An aspartate on one helix of the target meets two loops of the starting nanobody at once, pairing with a lysine from CDR1 and hydrogen bonding to the backbone of CDR3. The target is the DNA mimic protein DMP19 C-terminal domain-containing protein from Prosthecobacter, or possibly one domain of it. All structures and binding outcomes here are computed predictions, and none comes from an assay.

Target sequence: MIPILSIQGLDLEDPYFIFKLADRIAESVNVDDTPESAERLQALPQPWRYIAPLVAYYNEVNNGGHHQYFWNTQGVYRDLVAEGLKYYRAEAFERNYDEALRLYRPDLYDIAQGASYEAYDQASRADRFDQQDRCFYATRPKLTEVLSKEVREGKDGYQ

Starting nanobody: QVQLQESGGGLVQTGGSLRLSCKASGRLSDYKLVAWSRQAPGKQREFVASISRNGRLTYYSGSVKGRFTVSRDNAKETVYLQMNDLKPEDSAVYYCAASPFLFASVKEEDTWYWGRGTQVTVSS

Backbone model:
């Protein structure tokens, strides 16, 4: 039984439907930014597994850039976000994210791999992701609008 | 609609601590996310920290990570921001906000119900 893997009850014309869908999915698999929650998302069918991590990525970058996104999530969704951007054909975001991944270092963002607040703070002051953040903020349509369009157009695959 | 009231602001010396409270007039459990933001004079409002309804997801801006802690007490309909090792650049009006969405961004301003704010001033 997986009633939360449906767009039933969502108004596809609601400008916030993608956020409501992301919430539904994240709650159903108890997203908690651990490797285990990434595994639970990866167990979902392909059109469902990417929505919550992509919306989370969008919100984290808007709140504090790629530096904050990687630190707050501990890099747990790196591959899900990359795969999701490709799956939904968000090409400008995909190219930009690929550049951000080349700059990602687990020793700066993953505490289990040696990250510390001092190293993180130093990397933050160096504006490590400045170019990727500026690109993200300038890209139109916004990532959530790209996702919304793709979900609406492929709605039969979400029933 | 929820009404939010921040408290606990004030004047503190560099290196000091403050604890802000955000009390809701209704049930915070009706909202999936509660966040703190701040605004210094002449600057845009910026994200500080957020906490999900069940407390399992906490997020922090890079400028406060390791120094600030967000927490919640659902029995008291209150969210807290513990601010340690305060710096002059932390001086701002701090706002509490609640969102019906689990993933909300301060740049999507109409997804939030904002409080009235409390002033924090950190002296050198």
């Amino acid at each position: 039984m997986i009633p939360i893997l449906s767009i039933q009850g969502l108004d596809l014309e609601d400008p916030y439907f993608i956020f409501k869908l992301a919430d539904r999915i994240a709650e159903s698999v108890n997203v908690d930014d651990t490797p285990e929650s990434a595994e639970r998302l990866q167990a979902l069918p392909q059109p469902w597994r990417y929505i919550a991590p992509l919306v989370a990525y969008y919100n984290e970058v808007n709140n504090g850039g790629h530096h904050q996104y990687f630190w707050n999530t501990q890099g747990v969704y790196r591959d899900l976000v990359a795969e999701g951007l490709k799956y939904y054909r968000a090409e400008a975001f995909e190219r930009n994210y690929d550049e951000a991944l080349r700059l990602y270092r687990p020793d700066l963002y993953d505490i289990a791999q040696g990250a510390s607040y001092e190293a993180y703070d130093q990397a933050s002051r160096a504006d490590r992701f400045d170019q990727q953040d500026r690109c993200f903020y300038a890209t139109r349509p916004k990532l959530t609008e790209v996702l919304s369009k793709e979900v609406r157009e492929g709605k039969d695959g979400y029933q | 609609q929820v009404q939010l009231q921040e408290s606990g602001g004030g004047l503190v010396q560099t290196g000091g601590s403050l604890r802000l409270s955000c009390k809701a007039s209704g049930r915070l459990s009706d909202y999936k996310l509660v966040a703190w933001s701040r605004q210094a004079p002449g600057k845009q409002r910026e994200f500080v920290a957020s906490i999900s309804r069940n407390g399992r997801l906490t997020y922090y801006s890079g400028s406060v990570k390791g120094r600030f802690t967000v927490s919640r007490d659902n029995a008291k309909e209150t969210v807290y921001l513990q601010m340690n090792d305060l710096k002059p650049e932390d001086s701002a009006v701090y706002y509490c906000a609640a969102s019906p969405f689990l993933f909300a961004s301060v740049k999507e301003e109409d997804t939030w119900y904002w409080g009235r704010g409390t002033q924090v001033t950190v002296s050198s």

Numbering runs sequentially along each chain, not by an antibody scheme. Mutations are always in the binder.

## T58I+V106I

T58 in CDR2 has no steady target contact, while V106 in CDR3 hydrogen bonds through its backbone to target N63. What does isoleucine do at both positions?

Predicted binding is much stronger, and this mutant becomes the running best. The contacts at both positions stay the same, so they do not explain the gain, and neither mutation can be credited alone.

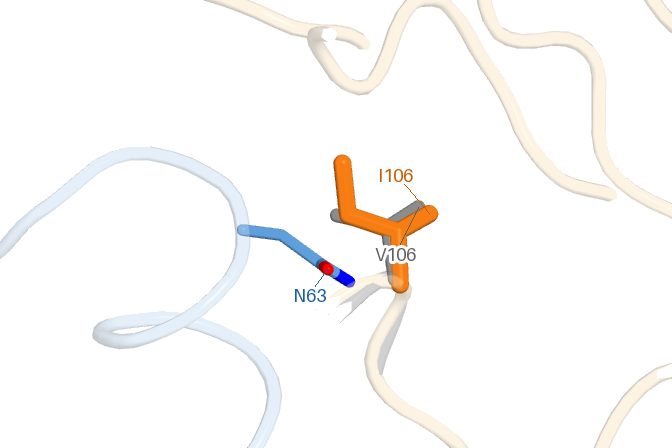
V106I beside target N63, with the old side chain gray, the new one orange and target residues blue. Each close-up shows one of several predicted models, with close polar atoms joined by dashes; only those that persist from model to model count as bonds in the text.

## Y59L+I106N

Y59 in CDR2 hydrogen bonds to target D33 and rests against D33, E60 and N72. Can it become leucine while I106, bonded to target N63, becomes asparagine?

The pair is expected to hurt badly and is dropped. N106 keeps the backbone bond, but L59 only grazes the target. Losing the tyrosine's hydroxyl and packing may contribute.

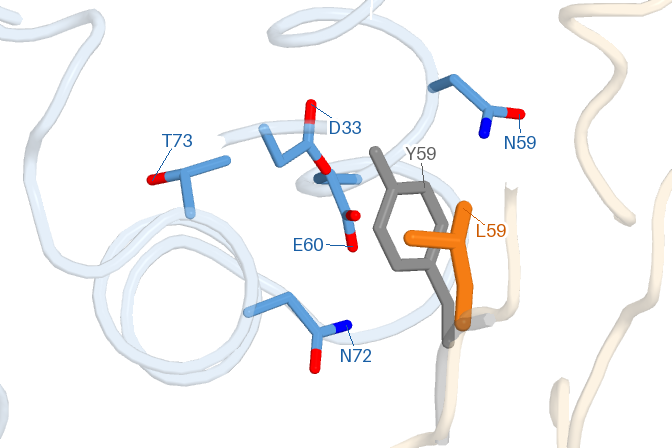
Y59L among target D33, N59, E60, N72 and T73.

## L57Y+F101V

L57 in CDR2 lies against target D32, and F101 in CDR3 against target Y16, F19 and K20. What if the first gains a ring and the second loses one?

Predicted binding is far weaker. No reliable bound arrangement emerges, so there are no new contacts to interpret.

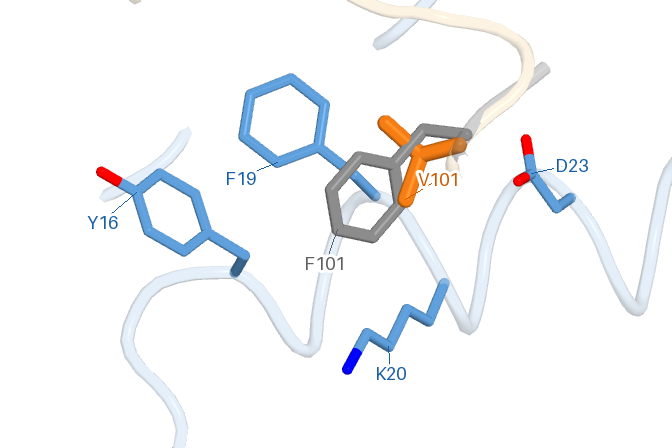
F101V with target Y16, F19, K20 and D23.

## Y59W+F103L

Y59 bonds to target D33, while F103 in CDR3 nestles against the small helical residues A26, V55 and A56 of the target. Do tryptophan and leucine suit these places?

Together they weaken predicted binding greatly. W59 bonds to target E60 instead, and L103 touches target A22, A52 and V55. Either altered fit could be responsible.

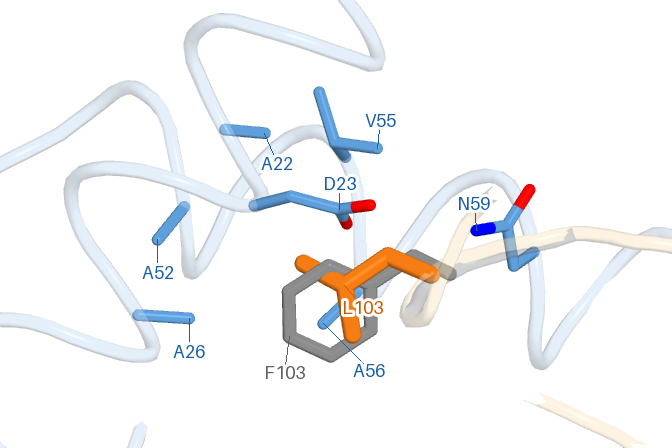
F103L among target A22, A26, A52, V55 and A56.

## F103E+S105L

Near F103 and its nonpolar patch, S105 touches target N59 and bonds to it through the backbone. How do glutamate at 103 and leucine at 105 fare?

Predicted binding falls sharply, and the complex cannot be modelled with confidence. Burying a charge among alanines and valine is probably costly, though the larger residue at 105 may also interfere.

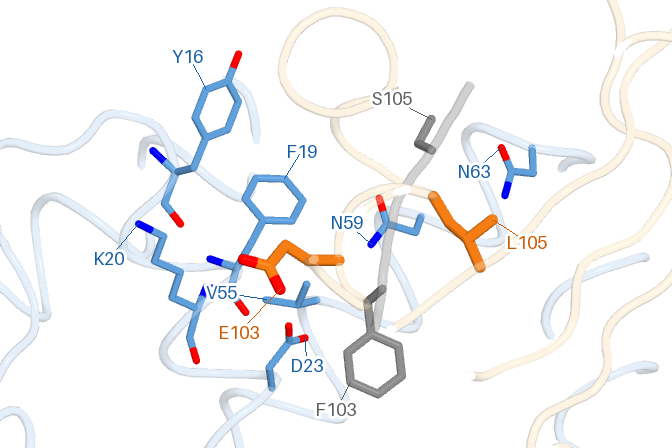
F103E+S105L laid onto the earlier design's pose, near target residues including D23, V55, N59 and N63.

## Y59L

What happens when leucine replaces Y59, with its contacts to target D33, E60 and N72, and I106 stays put?

This is expected to hurt, though less than Y59L+I106N. L59 still touches E60 and N72 but cannot hydrogen bond to D33, a likely drawback on this acidic surface. The comparison suggests that I106N added its own penalty.

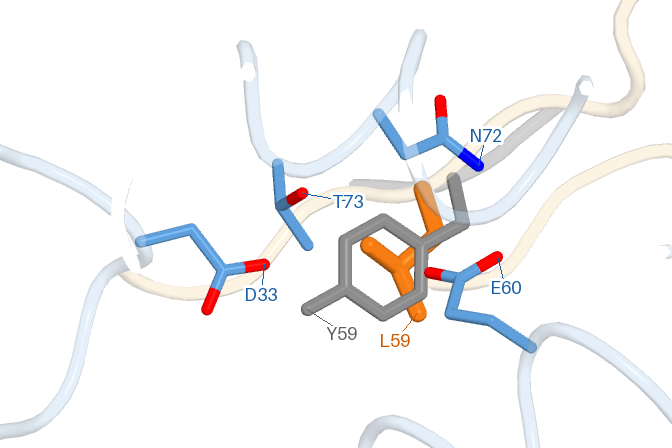
Y59L with target D33, E60, N72 and T73.

## S105Q

S105 sits against target N59. Can glutamine, also polar but longer, take its place?

The mutant is predicted to bind far more weakly and yields no trustworthy pose. With the backbone so close to the target, there may be room only for a small side chain.

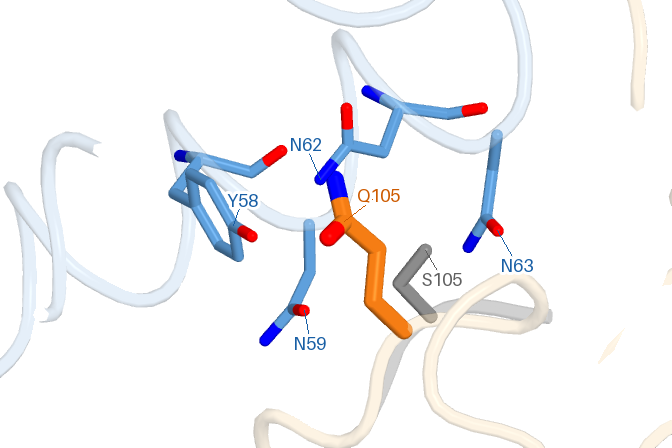
S105Q laid onto the earlier design's pose, with target Y58, N59, N62 and N63.

## R56K

R56 in CDR2 just brushes target N30 and D32. Does it matter if lysine carries the positive charge instead?

Predicted binding is stronger, and R56K joins T58I+V106I in the running best. K56 settles against D32, while binder L57 gains contact with target V31 and binder Y59 with target T73. The slimmer lysine may let the loop sit closer.

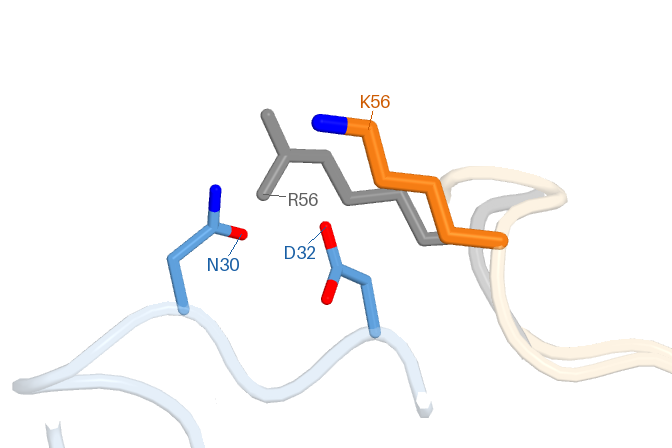
R56K beside target N30 and D32.

## F101M

The F101 ring leans on target Y16, F19 and K20. Will flexible, nonpolar methionine serve?

A large loss of binding is predicted. M101 touches the same three residues, but binder A104 and S105 lose their backbone bonds to target N63 and N59. Phenylalanine may fit the aromatic neighbours in a way that steadies the loop.

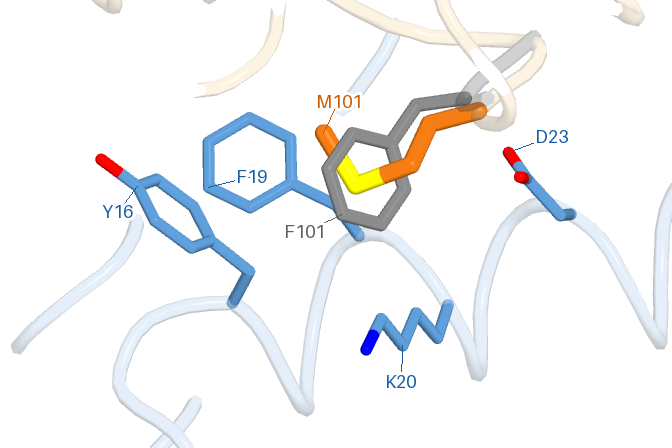
F101M with target Y16, F19, K20 and D23.

## L102V

L102 in CDR3 holds target D23 through a backbone hydrogen bond. What follows from shortening it to valine?

Predicted binding is much weaker. V102 keeps the bond and adds contact with D23, but packing is lost elsewhere, including between binder K32 and target E27. Branching next to the backbone may shift how the nanobody sits.

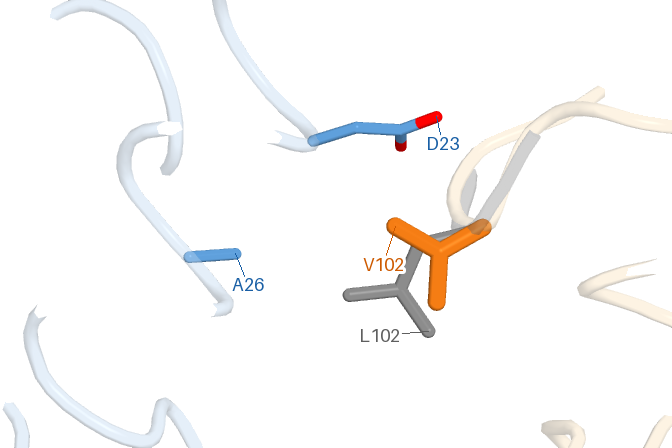
L102V beside target D23 and A26.

## K107H

K107 in CDR3 lies against target N62. How does histidine compare?

Predicted binding is about the same, so lysine stays. H107 only skims N62, hinting that this contact contributes little.

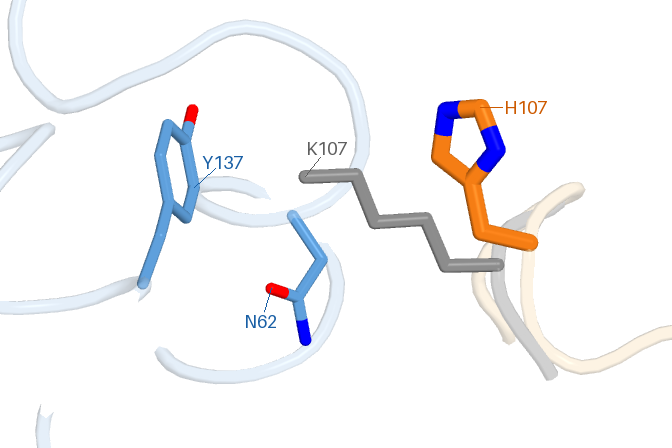
K107H with target N62 and Y137.

## F101L+I106N

F101 covers target Y16, F19 and K20, and I106 bonds to target N63. What do leucine and asparagine bring?

The combination is expected to hurt. Those contacts survive and N106 adds a bond to the backbone of target N62, but binder E108 loses its salt bridge to target K142. The cost cannot be divided between the mutations.

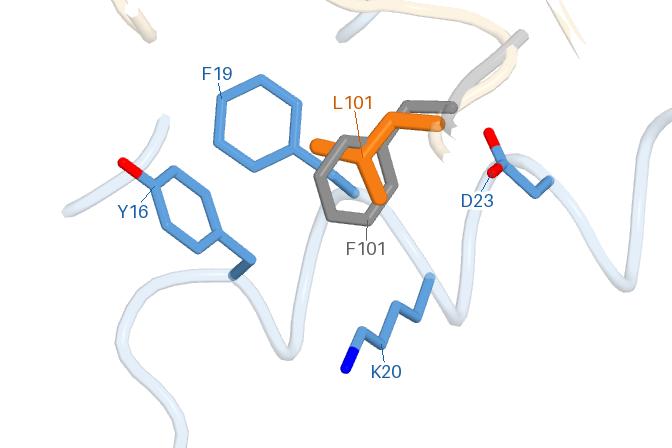
F101L with target Y16, F19, K20 and D23.

## D110I

D110 in CDR3 hardly reaches target Y16. Would nonpolar isoleucine beside that ring make a difference?

The prediction is essentially level, and the mutation is not kept. I110 does lean on Y16, but binder K65 loses contact with target Y120, so the shifts may cancel.

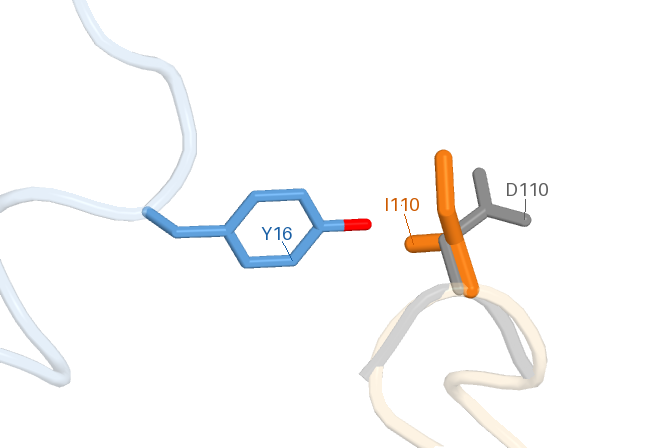
D110I beside target Y16.

## N54D+I106V

N54 in CDR2 lightly touches target N30, and I106 bonds to target N63. What if the first turns acidic and the second returns to valine?

Predicted binding hardly moves, and the running best stands. D54 has no steady contact, and V106 keeps the bond. This hints that T58I mattered in the first mutant, although N54D clouds the comparison.

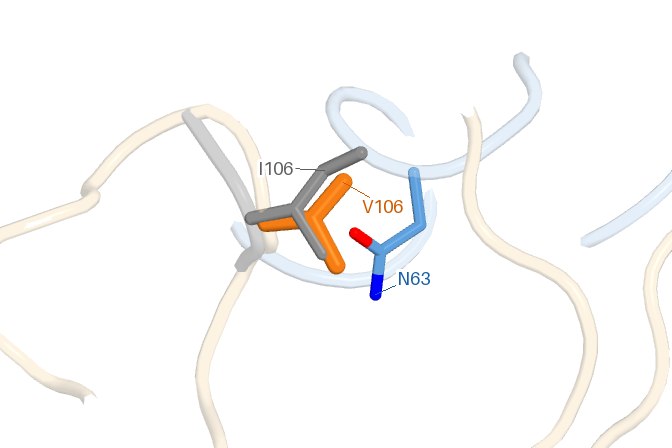
I106V beside target N63.

## T111I

T111 in CDR3 rests on target Y16. Does exchanging its hydroxyl for more hydrocarbon matter?

No clear change is predicted, so threonine remains. I111 touches the same ring, which apparently accepts either neighbour.

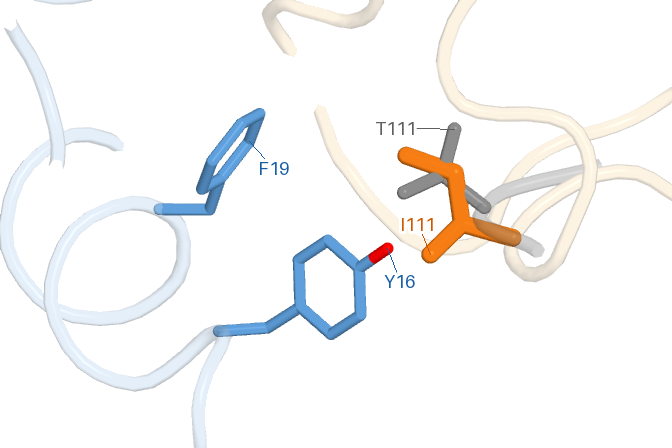
T111I with target Y16 and F19.

## A104S+E108L

In CDR3, the A104 backbone bonds to target N63, while E108 bonds to target Y58 and pairs with K142. What comes of adding a hydroxyl at 104 and removing the charge at 108?

Predicted binding holds steady, and neither mutation is carried forward. S104 retains the bond, while L108 trades its former partners for target F19. The new nonpolar contact may offset the lost salt bridge.

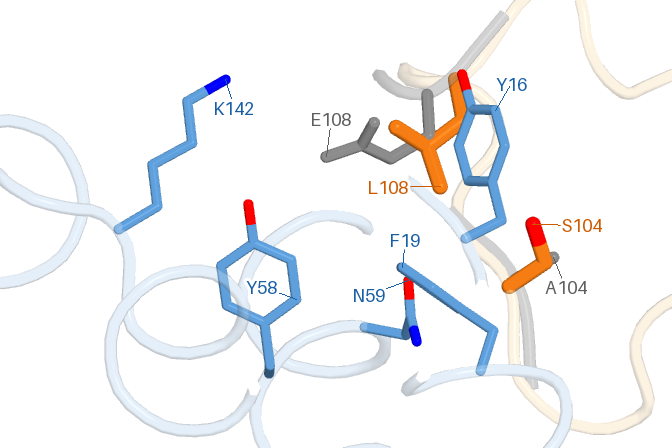
A104S+E108L with target Y16, F19, Y58, N59 and K142.

## Y59S

Y59 now spans target D33, E60, N72 and T73. Can little serine stand in?

The mutant is predicted to bind about as well, though tyrosine is retained. S59 hydrogen bonds to target E60. Given the loss with leucine, bonding to one of these acids seems to count for more than bulk.

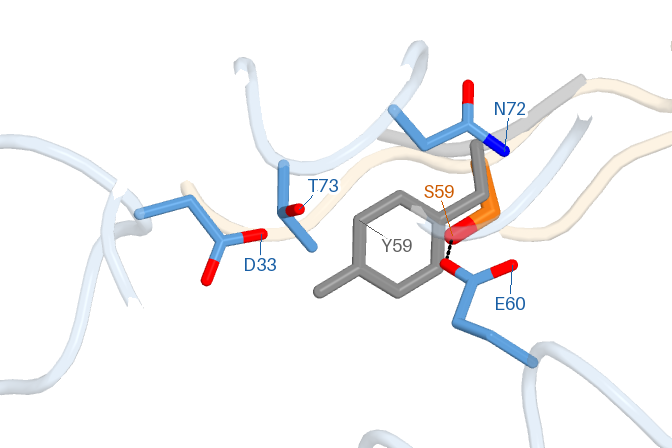
Y59S with target D33, E60, N72 and T73.

## I106Y

I106 engages target N63 through its backbone. How does a tyrosine ring fare here?

It is expected to hurt severely. The bond persists, but binder Y59 and K65 lose contact with target T73 and Y120, respectively. The ring may disturb the nanobody's seating, though the local contacts do not show how.

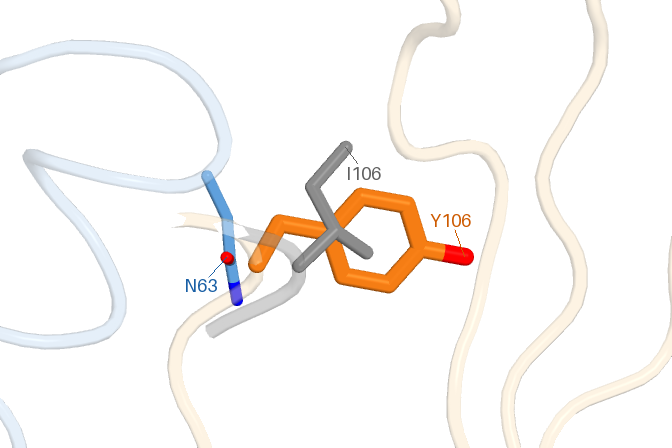
I106Y beside target N63.

## What the predictions favor

The overall best is T58I+V106I+R56K, with far stronger predicted binding than the start: QVQLQESGGGLVQTGGSLRLSCKASGRLSDYKLVAWSRQAPGKQREFVASISRNGKLIYYSGSVKGRFTVSRDNAKETVYLQMNDLKPEDSAVYYCAASPFLFASIKEEDTWYWGRGTQVTVSS

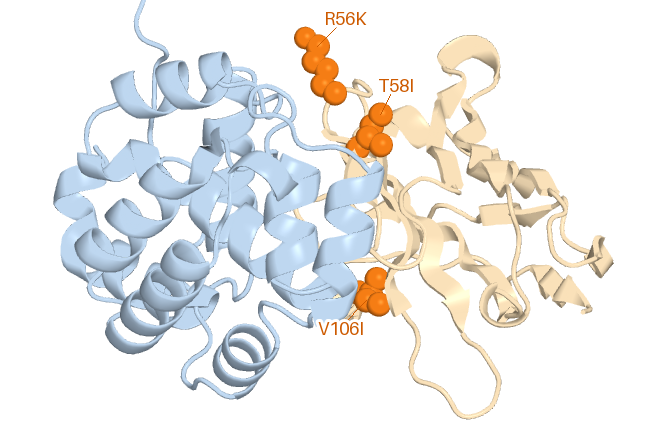
The final complex, with the target pale blue, the binder pale orange and side chains that differ from the start as orange spheres.

CDR3 carries much of the modelled interface, with backbone bonds to target D23, N59 and N63. The predictions favor phenylalanine at 101 against target Y16 and F19, leucine at 102, small serine at 105, and isoleucine or perhaps valine at 106. Phenylalanine at 103 seems suited to the target's alanine and valine patch, though it is changed only in double mutants. Positions 104, 107, 108, 110 and 111 tolerate the replacements tried.

In CDR2, the predictions favor lysine at 56 beside target D32, isoleucine at 58 as part of the first pair, and a hydrogen bond donor such as tyrosine or serine at 59. Binder K32 and R53 meet target acids, and framework F47, Y60 and K65 add contacts, all untested here. The changes to avoid, as computed, are leucine at 59, losing the ring at 101, valine at 102, a longer side chain at 105, asparagine or tyrosine at 106, and probably a charge at 103.